# Design review: a minibinder for a Bacillota transcription activator effector-binding protein

Target sequence: MIESGKEFIMENVLSLRKKMTQKELDNQLEKIGEFLQNNGATQAGPIVTVTFGIETKEREPLLDMEILVPMDKELELSGDYVFKPLFRITNAVYARHKGNPADLQRTYNEMILFIQENNLQQITVGYNVLINEPMPGLTLDDMIIDVYIGINPNIL

Starting binder: SKFKFLTLVILLMKLGLLPDEDLKEVVEFFLDGGADDEEKIEELIEKFEKNGNDKVAELVRAMIEFFKEHPEFKDLYDEAFDHFLEKIKRR

Co-folded model of the target and the binder:
Amino acid sequence: MIESGKEFIMENVLSLRKKMTQKELDNQLEKIGEFLQNNGATQAGPIVTVTFGIETKEREPLLDMEILVPMDKELELSGDYVFKPLFRITNAVYARHKGNPADLQRTYNEMILFIQENNLQQITVGYNVLINEPMPGLTLDDMIIDVYIGINPNIL
Amino acid sequence: SKFKFLTLVILLMKLGLLPDEDLKEVVEFFLDGGADDEEKIEELIEKFEKNGNDKVAELVRAMIEFFKEHPEFKDLYDEAFDHFLEKIKRR
Repeated sequence: MIESGKEFIMENVLSLRKKMTQKELDNQLEKIGEFLQNNGATQAGPIVTVTFGIETKEREPLLDMEILVPMDKELELSGDYVFKPLFRITNAVYARHKGNPADLQRTYNEMILFIQENNLQQITVGYNVLINEPMPGLTLDDMIIDVYIGINPNIL
Repeated sequence: SKFKFLTLVILLMKLGLLPDEDLKEVVEFFLDGGADDEEKIEELIEKFEKNGNDKVAELVRAMIEFFKEHPEFKDLYDEAFDHFLEKIKRR
């Protein structure tokens, strides 16, 4: 089911936005986990990923990506980490993707059709909200990714 | 950890964006145990690089390294691979 007029909010967010190869991304994700552990902070909600685009430099594809991690406390951040007291998506088209993450593009295609059929204007890329945490016995059928796409509020 | 799980999710999302022919080739490589055979790894990587598919080659390298370091996810990514092959056969 695809819905409009949805809102998503997180507080005390660690944000990392970089242009990265896949290997750099994998390393950066591990570093975020180590940083939180070393500073006594924990993830307080689902992790959000955002892809803004792809560029190629010297035959290497780079993803322009943001990783948003809600924390259970405020931390002083430095280097590549930016602290966001509040992260908010308003007036969004929303869908819940259940099952294999590799099928996520089908959910996006359905959301794009919904936006077109309702004469809406997309003003953001999609925000992927990873609902599940790793647990014993987790299967791909149990996986849930919520997707939010921001919509221009001034379109009648 | 939660962030290693996120890496798995991102790799699966990227795999799902491949054209069906590339997806089938990558999935069959992993299901046939290709990641344990250095000659098969080199063969697959060189094929994609020579064809200008640098994105696919990078993804395959990242998947091989990640799955060797994290065998705890084997059941999940084998489930994903079987799912893809089933869907491709139905088209």

All structures and changes in binding described here were predicted by computer, and none was measured.

## 1. Positions 12, 17, 76 and 80

With Leu12→Phe, Leu17→Met, Leu76→Ile and Ala80→Val, the modelled interface deteriorated sharply from the starting design, which remained the baseline. Phe12 and Ile76 still met target Leu140 but lost target Pro101 and Thr139, respectively. Met17 only grazed target Gln105, and Val80 added little. These mutations stayed hydrophobic, so shape was the likelier problem.

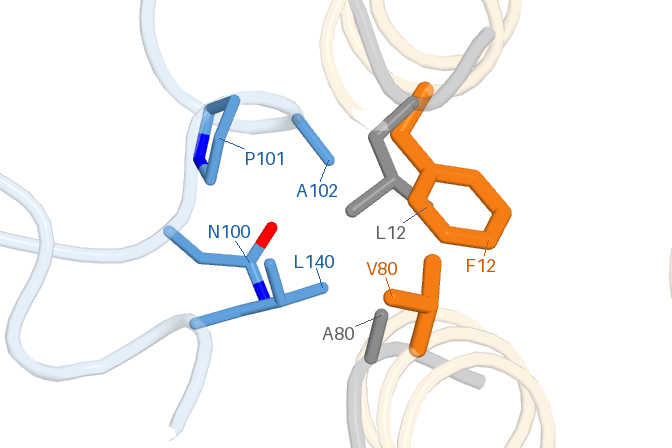
Leu12→Phe and Ala80→Val near target Pro101 and Leu140, with old side chains gray, new ones orange and target residues blue. Only one of the repeated predictions is pictured each time, with dashes for its possible hydrogen bonds; the discussion ignores those that don't recur across predictions.

## 2. Positions 3, 12, 84 and 87

The variant carrying Phe3→His, Leu12→Met, Phe84→Arg and Lys87→His scored far below the baseline. Phe3, on the binder's first helix, had covered a hydrophobic patch of target Leu29, Ile32, Gly33, Leu36, Ile47 and Val69. Polar His3 reached only Leu29 and Glu30, a plausible source of the loss. Met12 kept its packing, and Arg84 took over Lys87's salt bridge to target Asp103.

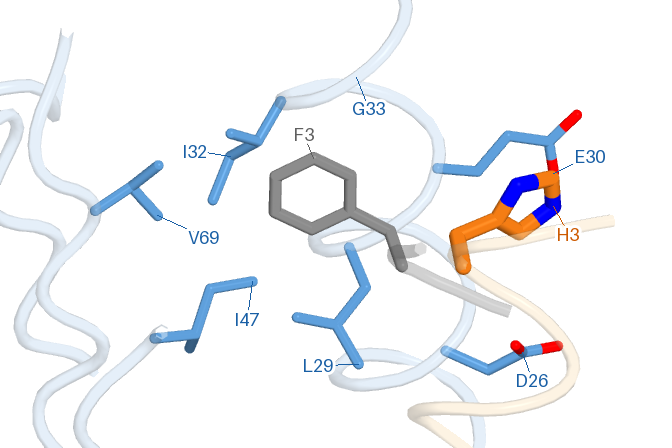
Phe3→His beside target Leu29, Glu30, Ile32 and Ile47.

## 3. Positions 3, 79 and 83

Phe3→Ile, Glu79→Arg and His83→Gln made the modelled interface deteriorate severely. No reliable binding arrangement emerged, so the new contacts were unknown. The mutations removed the aromatic ring at position 3 and two fifth-helix residues that had hydrogen-bonded to target Asp103 and the Leu140 backbone.

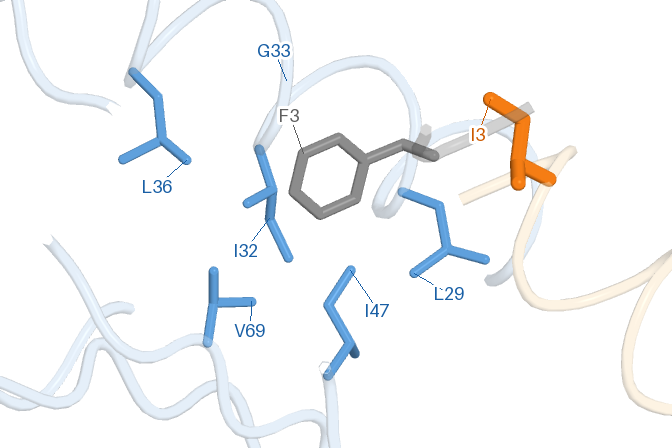
Phe3→Ile, overlaid on the earlier design's pose, near target Leu29, Ile32 and Ile47.

## 4. Positions 3, 12 and 76

Together, Phe3→Asn, Leu12→Tyr and Leu76→Phe scored far below the baseline, and the binder's placement was uncertain. A small amide would be expected to cover Phe3's hydrophobic patch poorly, although the two new rings might also have crowded target Leu140.

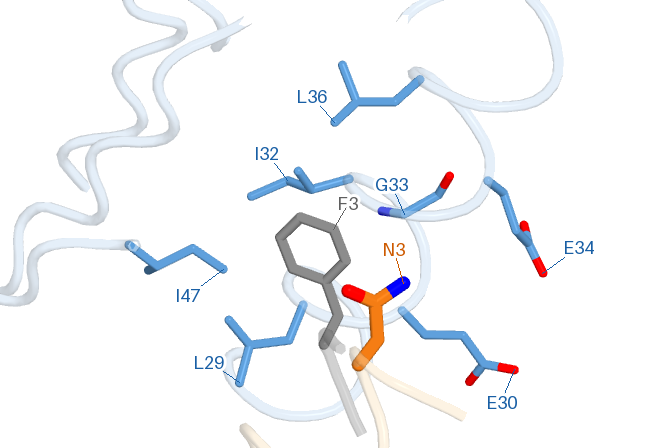
Phe3→Asn near target Leu29, Ile32, Leu36 and Ile47.

## 5. Positions 5, 13, 67 and 87

After Phe5→Leu, Met13→Gln, Phe67→Lys and Lys87→Val, the modelled interface deteriorated greatly, leaving no trustworthy complex. Phe5 had rested on target Pro134, Leu138 and Met143, Met13 on target Pro101 and Leu104, and Lys87 had paired with target Asp103. Phe67 had no consistent target contact, so its replacement may have disturbed the binder's own fold.

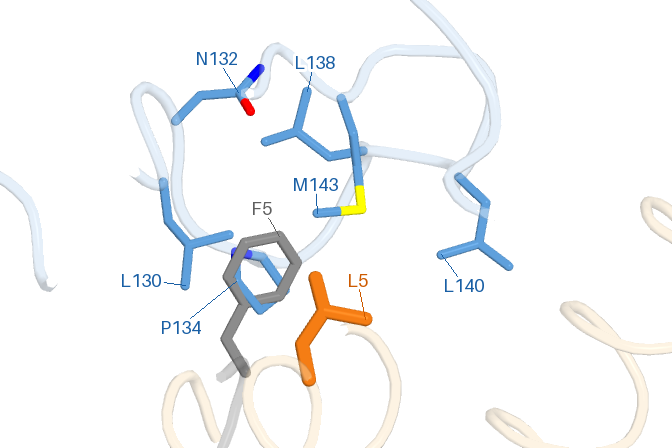
Phe5→Leu near target Pro134, Leu138 and Met143.

## 6. Positions 5, 6, 54 and 55

Phe5→Leu, Leu6→Phe, Asp54→Glu and Lys55→Phe scored far below the baseline and could not be placed with confidence. Leu6 had nestled among target Leu29, Ile47, Thr49 and Leu130, where a ring might not fit. On the fourth helix, Asp54 had only skimmed target Arg59, while Lys55 had leaned on target Pro61.

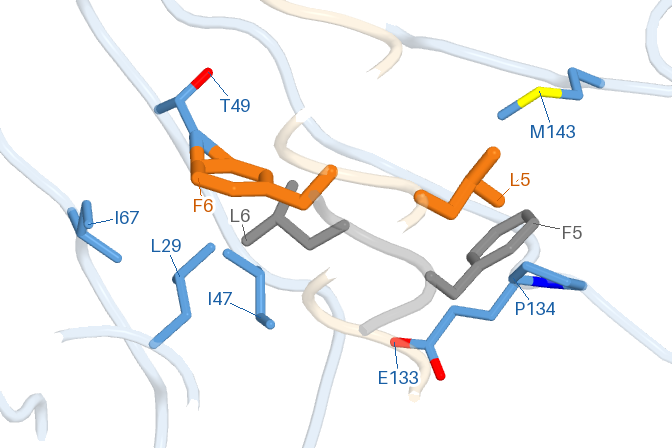
Leu6→Phe and Phe5→Leu near target Leu29, Ile47, Pro134 and Met143.

## 7. Positions 13, 14, 54 and 79

With Met13→Ile, Lys14→Phe, Asp54→Tyr and Glu79→Gln, the modelled interface improved, and this variant became the baseline. Phe14 exchanged lysine's hydrogen bond to target Gln22 for packing against target Thr51, Ile54, Leu63 and Met65, a largely nonpolar surface suited to a ring. Ile13 preserved methionine's contacts, and Tyr54 brushed target Thr56. Gln79 lost a hydrogen bond to the target Leu140 backbone but removed a negative charge near target Asp141. Burial of Phe14 was an attractive explanation, though it was not tested alone.

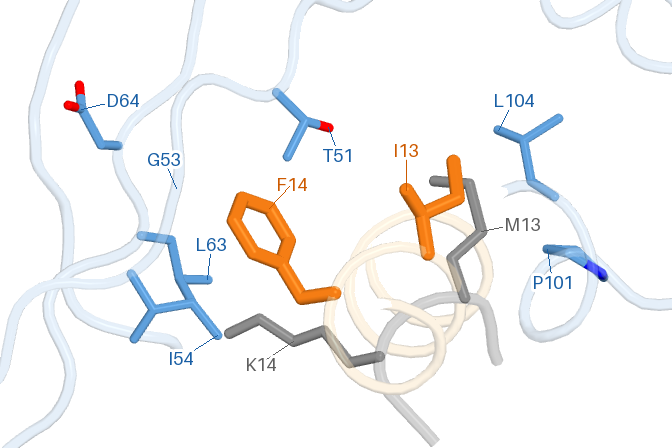
Met13→Ile and Lys14→Phe near target Ile54, Leu63, Pro101 and Leu104.

## 8. Positions 7, 17, 58 and 66

Thr7→Tyr, Leu17→Gln, Glu58→Ser and Phe66→Asn scored above the baseline and were all carried forward. Thr7 had engaged only target Asp26. Tyr7 lay along target Leu25, Asp26 and Leu29 and hydrogen-bonded to Gln22, including its backbone, so both ring and hydroxyl found partners. The other mutations shed contacts: Gln17 left target Ile54, Ser58 retained only target Pro61, and Asn66 left target Gln22. Tyr7 was therefore the likeliest contributor.

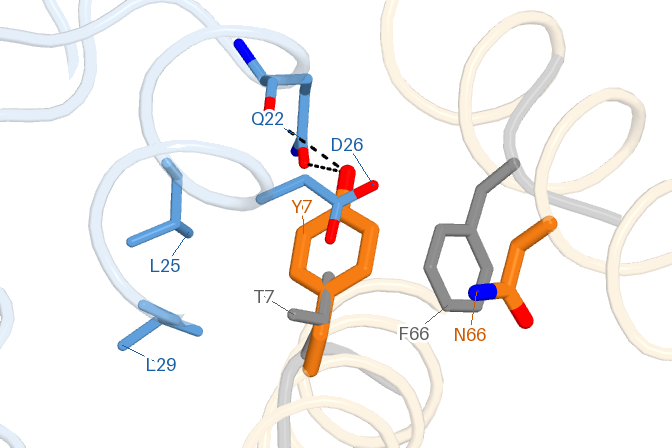
Thr7→Tyr and Phe66→Asn near target Gln22, Leu25, Asp26 and Leu29.

## 9. Positions 5, 12 and 76

The modelled interface deteriorated with Phe5→Met, Leu12→Arg and Leu76→Tyr, so the baseline stood. Met5 kept target Pro134, and Tyr76 added hydrogen bonds to the backbone of target Met135 and Leu138. Arg12, however, lost leucine's packing on target Leu140 and hardly reached Pro101 or Ala102. A charge beside these nonpolar residues may have outweighed the new bonds.

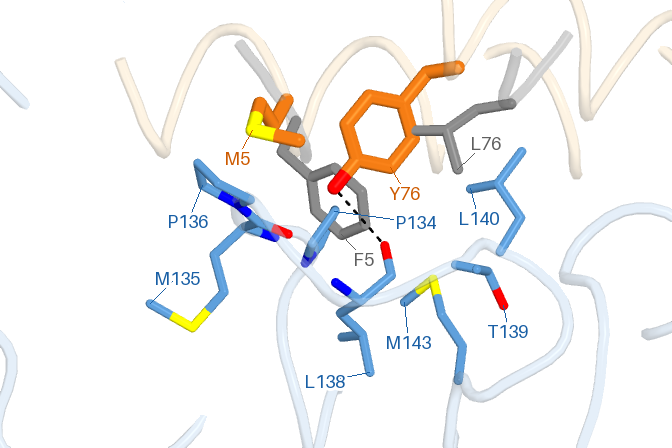
Leu76→Tyr and Phe5→Met near target Pro134, Met135, Leu138 and Leu140.

## 10. Positions 14, 55, 62 and 79

Phe14→Leu, Lys55→Pro, Ala62→Gly and Gln79→His scored below the baseline. Leu14 held target Leu63 but lost Met65, and Gly62 nearly lost target Gln22. His79 shifted from target Thr139 and Leu140 to hydrogen-bond with Asp141. Pro55 gained target Pro61, but proline and glycine both tend to destabilize helices.

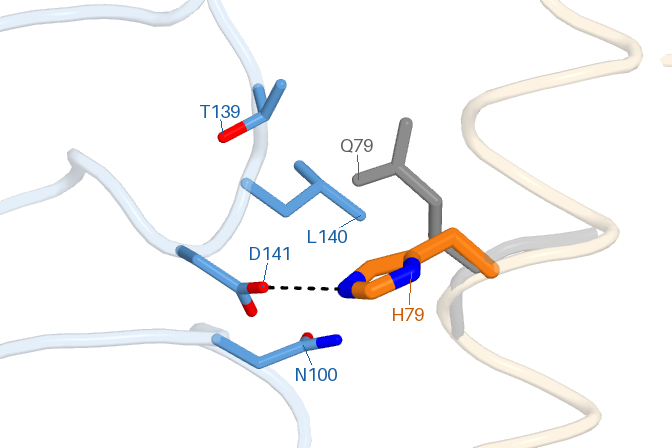
Gln79→His near target Thr139, Leu140 and Asp141.

## 11. Positions 3, 9 and 14

Under Phe3→Leu, Val9→Ala and Phe14→Val, the modelled interface deteriorated steeply. Leu3 kept most of its partners except target Gly33, and Ala9 still met target Pro101, but Val14 lost target Leu63 and Met65. All three side chains shrank, suggesting that hydrophobicity without enough volume was insufficient.

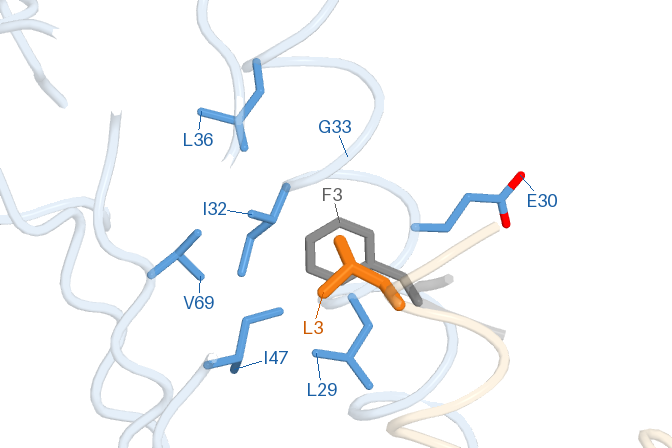
Phe3→Leu near target Leu29, Ile32, Gly33 and Ile47.

## 12. Positions 10, 12 and 55

Ile10→Leu, Leu12→Ile and Lys55→Ile scored above the baseline and formed the new one. Leu10 kept target Met65 and traded Leu25 for Thr49, while binder Phe14 spread onto target Gln22 and Leu25. Ile12 moved from target Leu140 to Pro101 and Ala102, as binder Phe5 picked up Leu140. Ile55 added target Pro61 to its contact with target Ile54. These modest changes appeared to let neighbouring side chains fit together better.

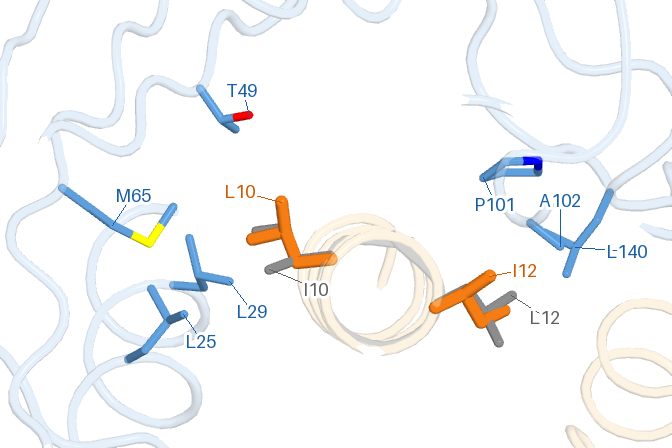
Ile10→Leu and Leu12→Ile near target Thr49, Met65, Pro101 and Ala102.

## 13. Positions 14, 16, 80 and 83

The combination of Phe14→Leu, Gly16→Ala, Ala80→Val and His83→Asn scored far below the baseline. Of phenylalanine's target partners, Gln22, Leu25, Leu63 and Met65, Leu14 retained only Leu63. Asn83 kept the hydrogen bond to target Asp103 but lost the one to Asp141 and the packing on Asn100. Ala16 gained target Ala102, apparently too little to compensate, while Val80 remained peripheral.

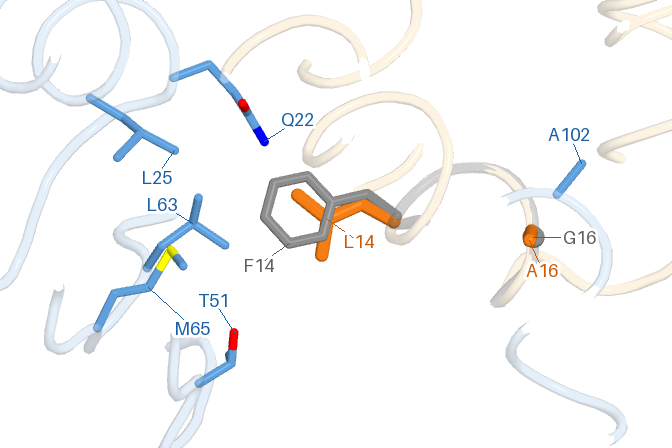
Phe14→Leu and Gly16→Ala near target Leu25, Leu63, Met65 and Ala102.

## 14. Positions 5, 7 and 10

Phe5→Trp, Tyr7→Ala and Leu10→Trp caused the modelled interface to deteriorate heavily. Ala7 lost the hydrogen bonds to target Gln22 and touched only Asp26. Trp5 added target Leu138. Trp10 occupied target Leu25, Leu63 and Met65, which binder Phe14 lost, so the extra bulk seemed to displace a useful neighbour.

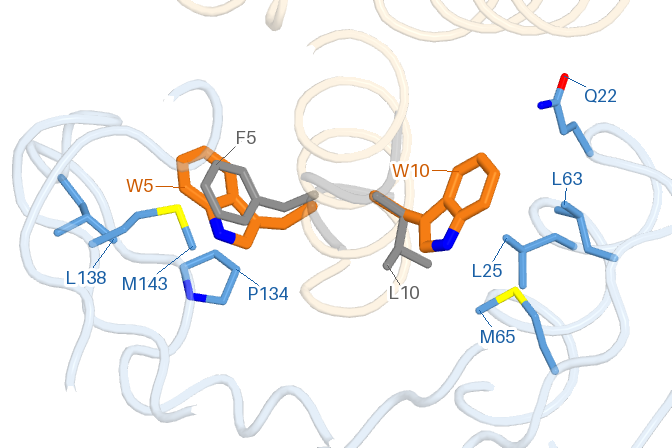
Leu10→Trp and Phe5→Trp near target Leu25, Leu63, Met65 and Pro134.

## 15. Positions 7, 11, 12 and 83

With Tyr7→Lys, Leu11→His, Ile12→Trp and His83→Asp, the variant scored far below the baseline. Lys7 formed a salt bridge with target Glu30 and His11 a hydrogen bond with target Asp26, but tyrosine's bonds to Gln22 disappeared. Trp12 traded target Pro101 for Leu140. Asp83 replaced histidine's hydrogen bonds with a probably repulsive charge near target Asp141.

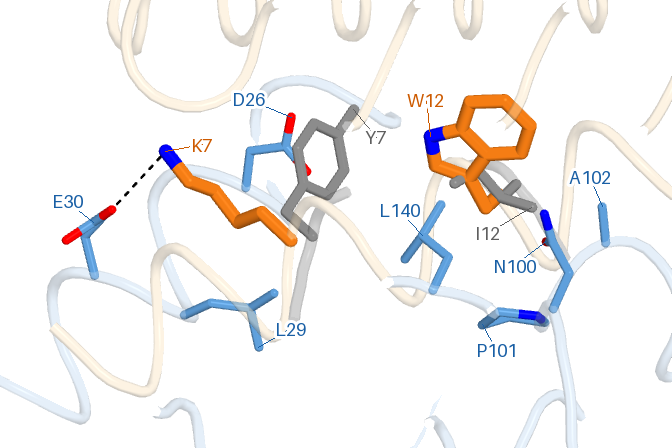
Tyr7→Lys and Ile12→Trp near target Asp26, Glu30, Ala102 and Leu140.

## 16. Positions 5, 7 and 14

Phe5→Lys, Tyr7→Lys and Phe14→Asn scored below the baseline. Each gained a polar interaction with the target: Lys5 with the Met135 backbone, Lys7 with Glu30 and Asn14 with Gln22. These apparently could not replace the lost aromatic packing on target Leu25, Leu63, Met65, Leu140 and Met143. The contacts did not explain why the decline was milder than for some more conservative variants.

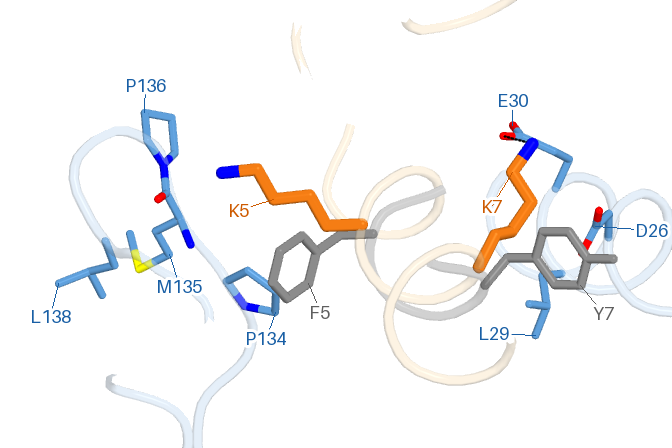
Tyr7→Lys and Phe5→Lys near target Leu29, Glu30, Pro134 and Met135.

## The resulting design

Variant 12, which also carried the mutations of variants 7 and 8, was best overall. Its interface was confidently predicted and scored far above the start.

Final binder: SKFKFLYLVLLIIFLGQLPDEDLKEVVEFFLDGGADDEEKIEELIEKFEKNGNYIVASLVRAMIENFKEHPEFKDLYDQAFDHFLEKIKRR

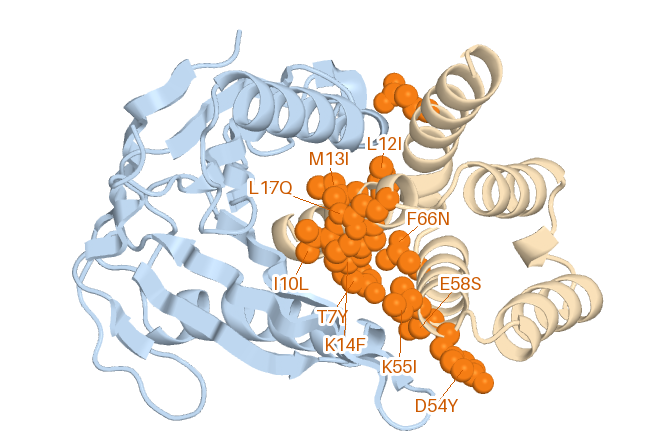
The whole final complex, with the target pale blue, the binder pale orange and side chains differing from the start as orange spheres.

## What the predictions favored

Mutations always came in groups, so individual preferences were inferred. The binder's first helix carried most of the interface, and the predictions favored aromatic anchors along it: Phe3 on target Leu29, Ile32 and Ile47; Phe5 on target Pro134, Leu140 and Met143; and Phe14 on target Leu25, Leu63 and Met65. Tyr7 added a ring that could also hydrogen-bond to target Gln22. Every variant replacing one of these scored lower.

Between the anchors, medium aliphatic side chains were favored: Leu6, Val9, Leu10, Ile12 and Ile13. Support came from binder Tyr54 and Ile55 around target Pro61, Leu76 on target Leu140, and His83 hydrogen-bonding to target Asp103 and Asp141.

The predictions argued against shrinking the anchors or trading them for polar contacts, against rings at binder positions 6, 10 and 12, and against proline or glycine substitutions in the fourth helix or an acidic side chain facing target Asp141.